Designing a minibinder against a Bacteroidota glutamyl-tRNA amidotransferase

An arginine sits among the helices of this target site, within reach of both a glutamate and an arginine on the binder. The target is a glutamyl-tRNA amidotransferase from Bacteroidota, possibly just one domain of it, and the binder is an 84-residue miniprotein. All structures and binding outcomes here come from computation rather than experiment.

The target sequence: MSLKDKINEDIKKAMLSKDKVSLEALRAIKSALLLAETDKNATEIDPLMEIKILQKLVKQRVESAEIYKNQNRKDLYETEILQIQVIEKYLPEKMDDNQLKEFLINIIKQENATSIKDMGKVMAIASKELSGKADGKRISDILKQILGN

The starting design: DEEFFDEEIEADVKAMVKEEARRVAPRRGLPPDKFVARLRFDIENKKLEVGMFHGDTSEPFRPSKRFRKYLKKFLPNVEVEFVQ

Here is the predicted structure of the unmutated complex.
Amino acid sequence: MSLKDKINEDIKKAMLSKDKVSLEALRAIKSALLLAETDKNATEIDPLMEIKILQKLVKQRVESAEIYKNQNRKDLYETEILQIQVIEKYLPEKMDDNQLKEFLINIIKQENATSIKDMGKVMAIASKELSGKADGKRISDILKQILGN
Amino acid sequence: DEEFFDEEIEADVKAMVKEEARRVAPRRGLPPDKFVARLRFDIENKKLEVGMFHGDTSEPFRPSKRFRKYLKKFLPNVEVEFVQ
């Protein structure tokens, strides 16, 4: 399912639930996608471009939030923070250390890994399956914790 | 035809104008909430008037040349006019 399709579904949901803050953020995403399609003649917006679009929308709201904070406009500041949270749901989720540890334990179990000697085997599988969700240093560090102790 | 001005297209255009205001306002030292966008849809004549103003002074803001080009390309069968 494309990002555009998911955004259109979530716009409909926000309209039905009368969630104005989410609706504004979602329509901002849709408008940015539509403008990018118009600029590139609407043939391709790849996942990397989608991430850049979403990150730019977040950056703009971080900048506005700082302005509102400096002006003591707490209500507007909080609205910007809520919209950032909505937009971030569509950015790739990074695994936290607990999620990563659980995932790595499952690989270790599947491969019958028992010691640091098996680390290369587990690293190869984890790096392939977790591309973009955890960097290799984090994976290595957690594997050392599990297998080395 | 009437689909050019249905509620979904209006919402898309409103969002596009609002995001342009959010981009422009900080460069003018203005918080985004002080931007007022006014859209007048003339379905019968296939026209759209777009005005962007300072909420306190009613001083007009002109959207970027790039944005004006893309909005017209998004609505190719509509006469788009940017009001000052």

That target arginine is R61. The binder's first helix pairs E19 with it, while the neighboring R22 forms salt bridges to the target's E24 and E80. A binder loop rests against the target's Y68, and a second helix reaches the target's L34, T38 and D39. Each variant is compared with the reference, the best design so far, and all substitutions are in the binder.

Taken on its own, R22→H is predicted to disfavor binding strongly. Histidine still lies against the target's R61 and hydrogen bonds to E80, but the salt bridges to E24 and E80 are gone. A shorter, mostly neutral side chain probably cannot satisfy these acids as arginine does. The starting design remains the reference.

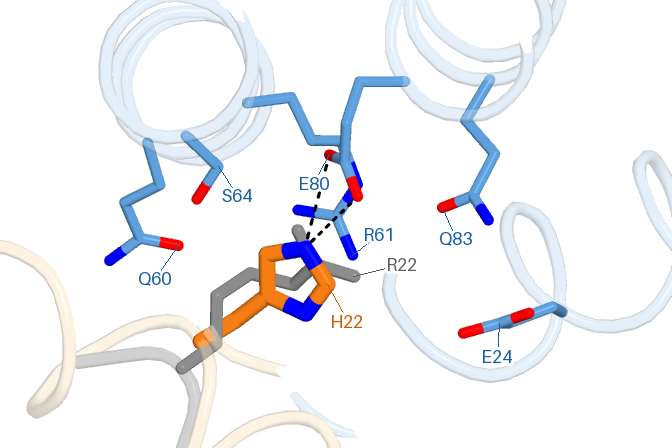
R22→H near the target's E24, R61 and E80, with the old side chain in gray, the new one in orange and target residues in blue. Dashes in these pictures mark polar contacts in a single prediction; the discussion ignores those that don't recur across predictions.

The short version for L30→I: likely better binding, as modelled. Neither residue at this loop position keeps a steady contact with the target. Elsewhere, the binder's P32, D33 and F67 gain contacts with the target's I67, Y68 and L35, respectively, while P31 leaves Y68 and R22 eases off R61. Isoleucine may subtly reshape the loop, though no direct contact explains the gain. L30→I joins the reference.

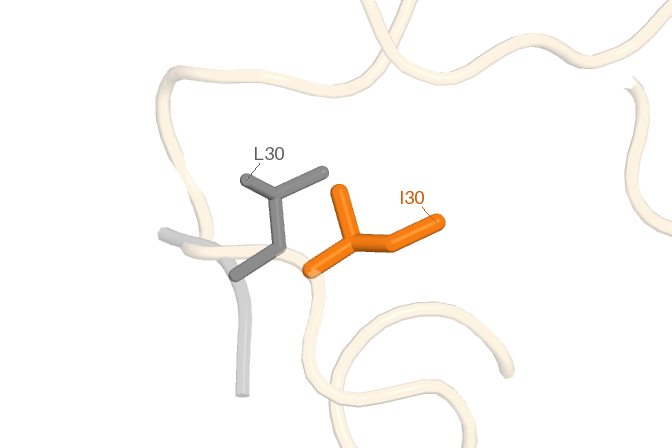
L30→I, with no target residue close enough to be drawn.

Relative to the reference, E8→L makes the design a poorer predicted binder. The glutamate, early in the first helix, forms salt bridges with the target's R27 and K30. Leucine trades them for nonpolar contact with the target's M15, and the binder's D12 and M16 slip off L34. This basic patch seems to suit an acid better, and the substitution is dropped.

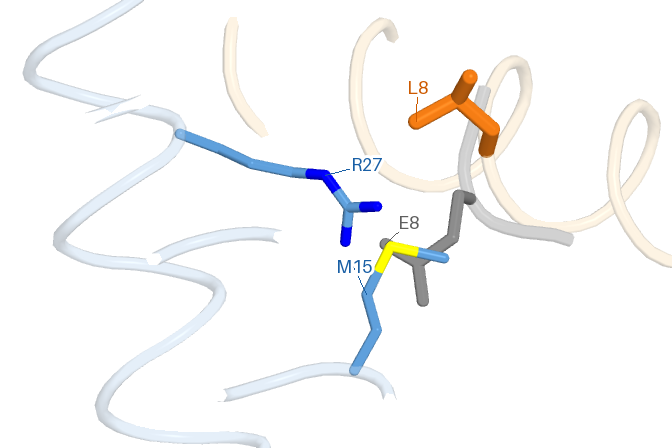
E8→L near the target's M15 and R27, with the old binder laid onto the new pose.

By itself, R22→Q appears to disfavor binding heavily in the prediction, and is discarded. The complex has no reliable modelled arrangement, so the glutamine's contacts cannot be read. As with histidine, the likely problem is the missing positive charge beside the target's E24 and E80.

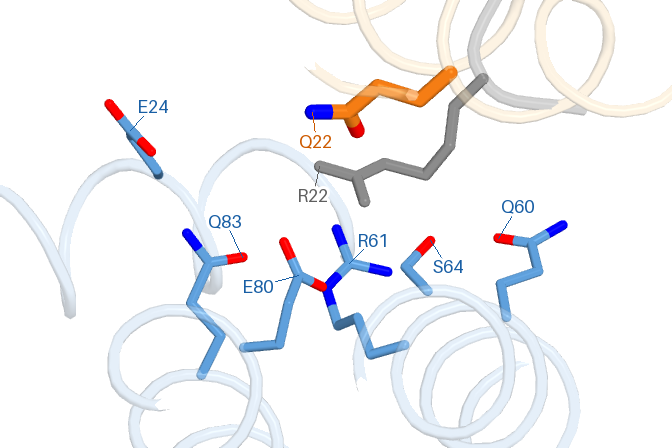
R22→Q near the target's E24, R61 and E80.

For E19→D with K73→N, the computed verdict is much worse binding. Aspartate keeps the glutamate's contact with the target's A28 and its salt bridge to R61. In the second helix, asparagine loses the lysine's hold on the target's T38, including a backbone hydrogen bond. The binder also shifts, and its E8 parts from R27 and K30. The shorter acid may pull the helix out of place, but either substitution could be responsible, and neither is kept.

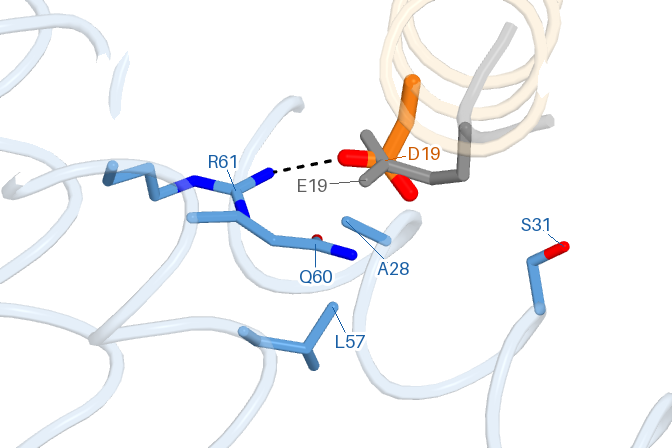
E19→D near the target's A28, L57 and R61.

Compared with the reference, E19→Q gives a far poorer predicted binder. Glutamine is about the size of glutamate but uncharged, and it leaves the target's A28 and R61 to touch L57 and hydrogen bond with Q60. The lost salt bridge is the likely cost, especially as E19 may also offset the repulsion between R61 and the binder's R22. E19 stays.

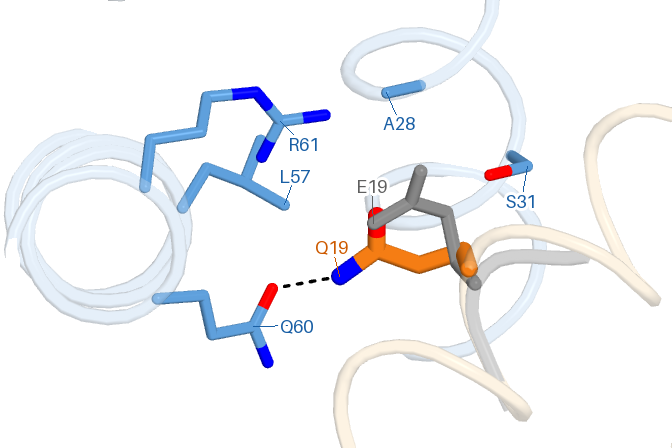
E19→Q near the target's L57, Q60 and R61.

Taken together, R23→E and P32→Q are predicted to disfavor binding. Position 23, on the first helix, only grazes the target with either side chain. The loop proline, however, nestles against the target's S64, I67 and Y68, and glutamine replaces that fit with a backbone hydrogen bond to Y68, while the binder's D33 loses its own. The loop change is the more plausible culprit, though the pair cannot prove it. Both are set aside.

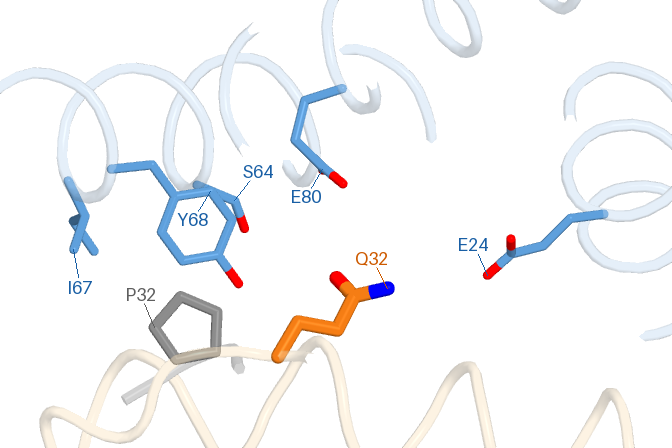
P32→Q near the target's S64, I67 and Y68.

The short version for A11→D: likely worse binding, by computation. The small alanine on the first helix lies against the target's R27. Aspartate instead forms a salt bridge with the target's K20, and the binder's E8 loses its bridges to R27 and K30. The new pairing seems to come at the expense of established ones, so the reference keeps alanine.

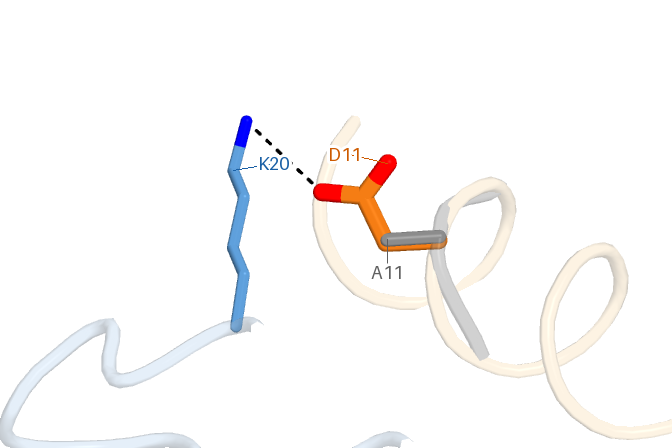
A11→D near the target's K20, with the old binder laid onto the new pose.

Relative to the reference, P32→V makes the design a weaker predicted binder, and is not adopted. Valine merely brushes the target's Y68, where proline fits against S64, I67 and Y68, and the binder's D33 again loses its backbone hydrogen bond. With polar and nonpolar replacements both giving up that fit, proline's rigid ring looks like the useful feature.

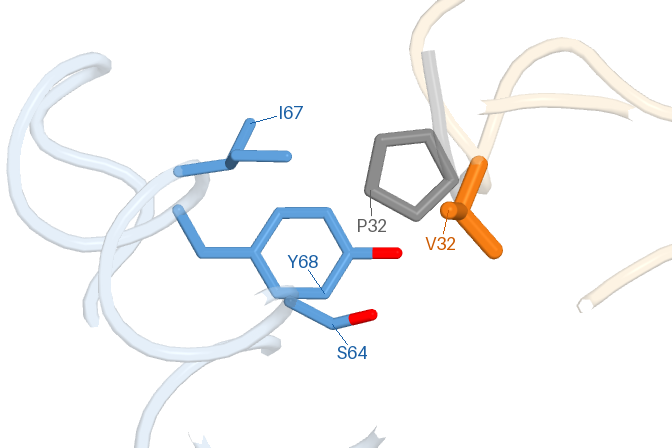
P32→V near the target's S64, I67 and Y68.

On its own, A15→E is expected to disfavor binding strongly. Like alanine, the glutamate touches the target's R27, but it forms no salt bridge there. Meanwhile the binder's E8 loses its bridge to R27, R22 its bridge to E24, and K73 its hydrogen bond to T38. This spot on the first helix is probably too tight for a long side chain, and alanine is retained.

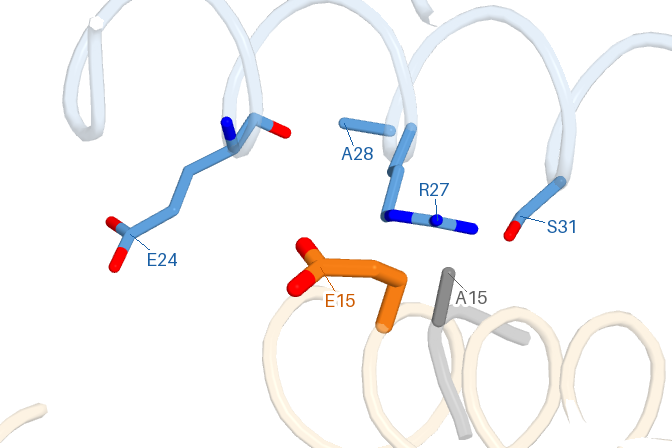
A15→E near the target's E24, R27, A28 and S31.

In brief, E8→D with K73→Y is predicted to bind worse. Aspartate hardly reaches the target's R27 and makes neither of the glutamate's salt bridges, suggesting that length matters here along with charge. Tyrosine still rests on the target's T38 but lacks the lysine's backbone hydrogen bond. Either loss could account for the result, and the reference is unchanged.

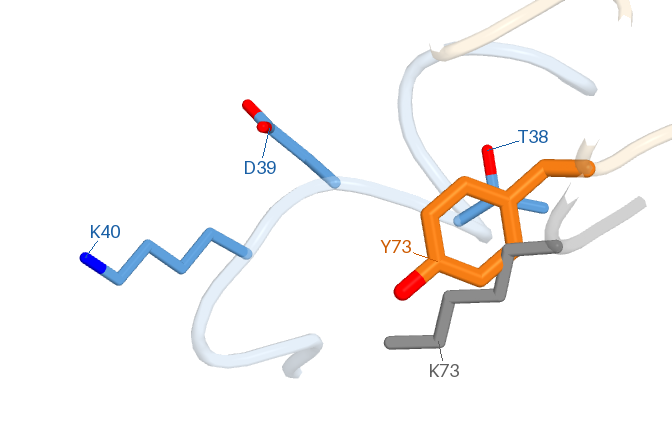
K73→Y near the target's T38, D39 and K40.

Against the reference, E19→K yields a far poorer predicted binder, and is rejected. No dependable placement on the target emerges. Lysine puts a positive charge where glutamate paired with the target's R61, with the binder's R22 already close by, so repulsion is a reasonable inference.

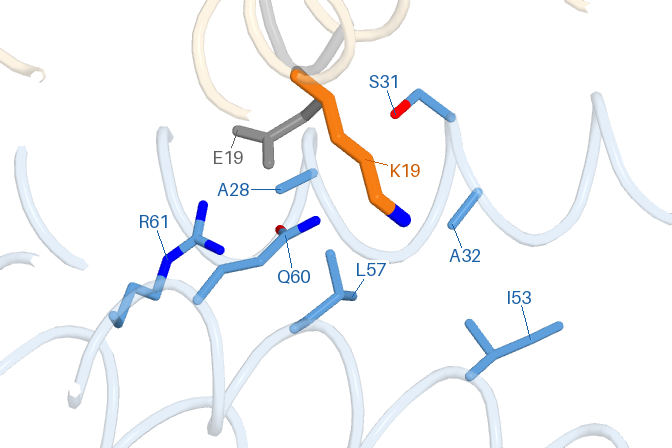
E19→K near the target's A28, Q60 and R61, with the variant laid onto the earlier design's pose.

As a pair, R22→I and D33→S are predicted to disfavor binding heavily, and the modelled complex is too uncertain to supply contacts. Isoleucine cannot make arginine's salt bridges to the target's E24 and E80. Serine removes the charge that the loop aspartate, lying against the target's Y68 and L76, offers to R73. Since replacing R22 alone is already so costly, this says little about position 33. Neither carries forward.

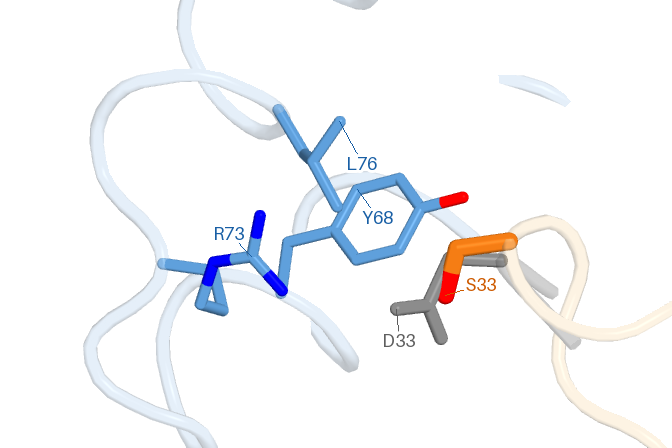
D33→S near the target's Y68, R73 and L76.

The short version for Y70→R: likely better binding, according to the prediction. The tyrosine on the second helix touches and hydrogen bonds to the target's D39. Arginine makes a salt bridge there, lies along the target's L35 and hydrogen bonds to its backbone, while the binder's F74 gains contact with T38. A long, positive side chain seems well suited to an acid beside a leucine. Y70→R joins L30→I in the reference.

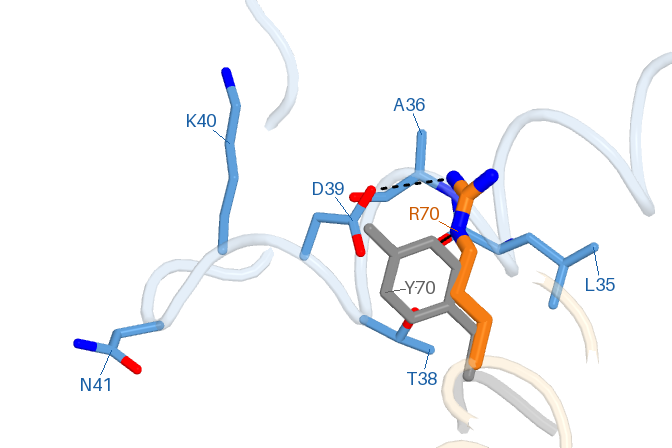
Y70→R near the target's L35, T38 and D39.

Relative to the reference, R23→N with F67→Y makes the design a poorer predicted binder. Position 23 again stays at the fringe, just skimming the target's Q60. On the second helix, phenylalanine sits against the target's L35, whereas tyrosine makes only glancing contact. Its hydroxyl may be unwelcome at this nonpolar spot, although the two effects are not separated. Both are dropped.

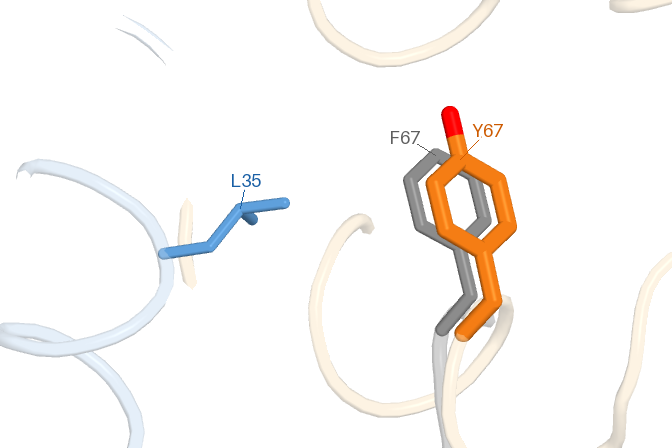
F67→Y beside the target's L35.

Taken together, P26→I and P31→G are predicted to favor binding. Proline at the end of the first helix has no steady target contact, while isoleucine settles against the target's Q60, E63 and S64. In the loop, glycine stays peripheral, as proline was. The binder's R22 and D33 gain hydrogen bonds to S64 and Y68, though P32 loses contact with I67, and F74 with T38. Added contact surface and a more flexible loop could both contribute, so the credit belongs to the pair, and both enter the reference.

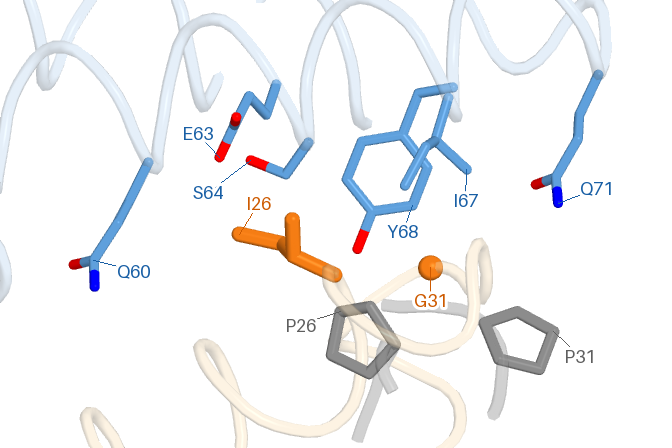
P26→I and P31→G near the target's Q60, E63, S64 and Y68.

For A11→E with K18→R, the computed verdict is likely no change. Glutamate forms a salt bridge with the target's R27, which alanine now only skims, so position 11 can evidently hold an acid in this setting. Arginine, further along the first helix, preserves the lysine's bridge to the target's E24 and lies more closely against it. The contacts do not explain why these additions bring no gain, and the reference stands.

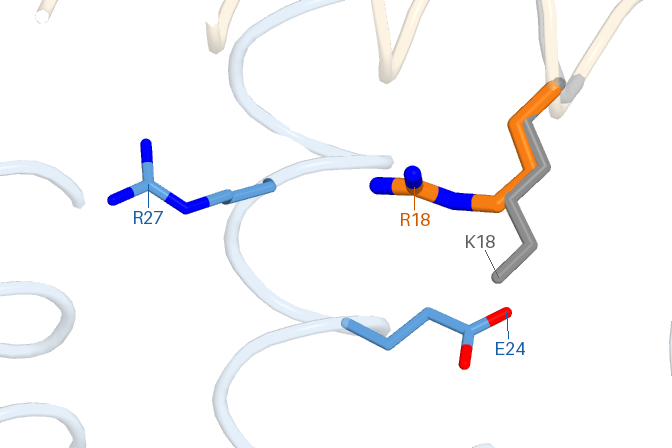
K18→R near the target's E24 and R27.

The best design overall carries P26→I, L30→I, P31→G and Y70→R. It is predicted to bind far better than the start, with a confidently modelled interface.

Its sequence: DEEFFDEEIEADVKAMVKEEARRVAIRRGIGPDKFVARLRFDIENKKLEVGMFHGDTSEPFRPSKRFRKRLKKFLPNVEVEFVQ

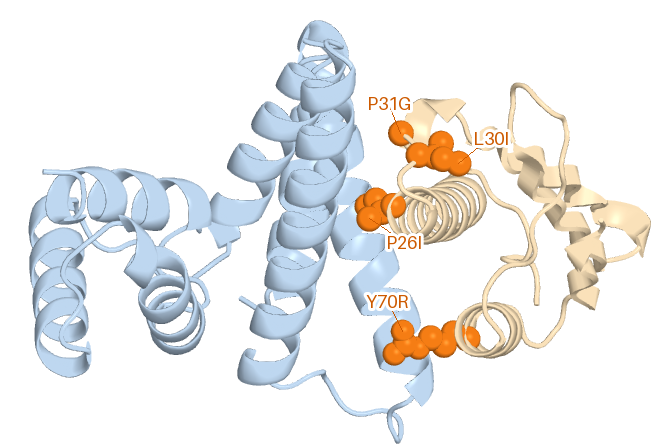
The final complex, with the target in pale blue, the binder in pale orange and side chains that differ from the start as orange spheres.

For this target, the predictions favor well-placed charges along the binder's first helix: glutamate at 19 for the target's R61, arginine at 22 for E80, and a long acid at 8 for K30. The binder's D12 and K18 add pairings with K30 and E24. Between these charges, they favor a small residue at 15 against the target's R27, with M16 covering L34 and L35. Further along, they favor isoleucine at 26 together with glycine at 31, isoleucine at 30, and proline at 32 holding the loop and its D33 against the target's Y68. On the second helix, they favor arginine at 70 joining R66 at the target's D39, in a design that keeps F67, F74 and K73 against L35, L34 and T38.

The changes to avoid, on these predictions, are above all removing the charge at binder position 19 or 22 and placing a long acid at 15. Losing the proline at 32, putting leucine at 8 or putting aspartate at 11 is also expected to weaken binding.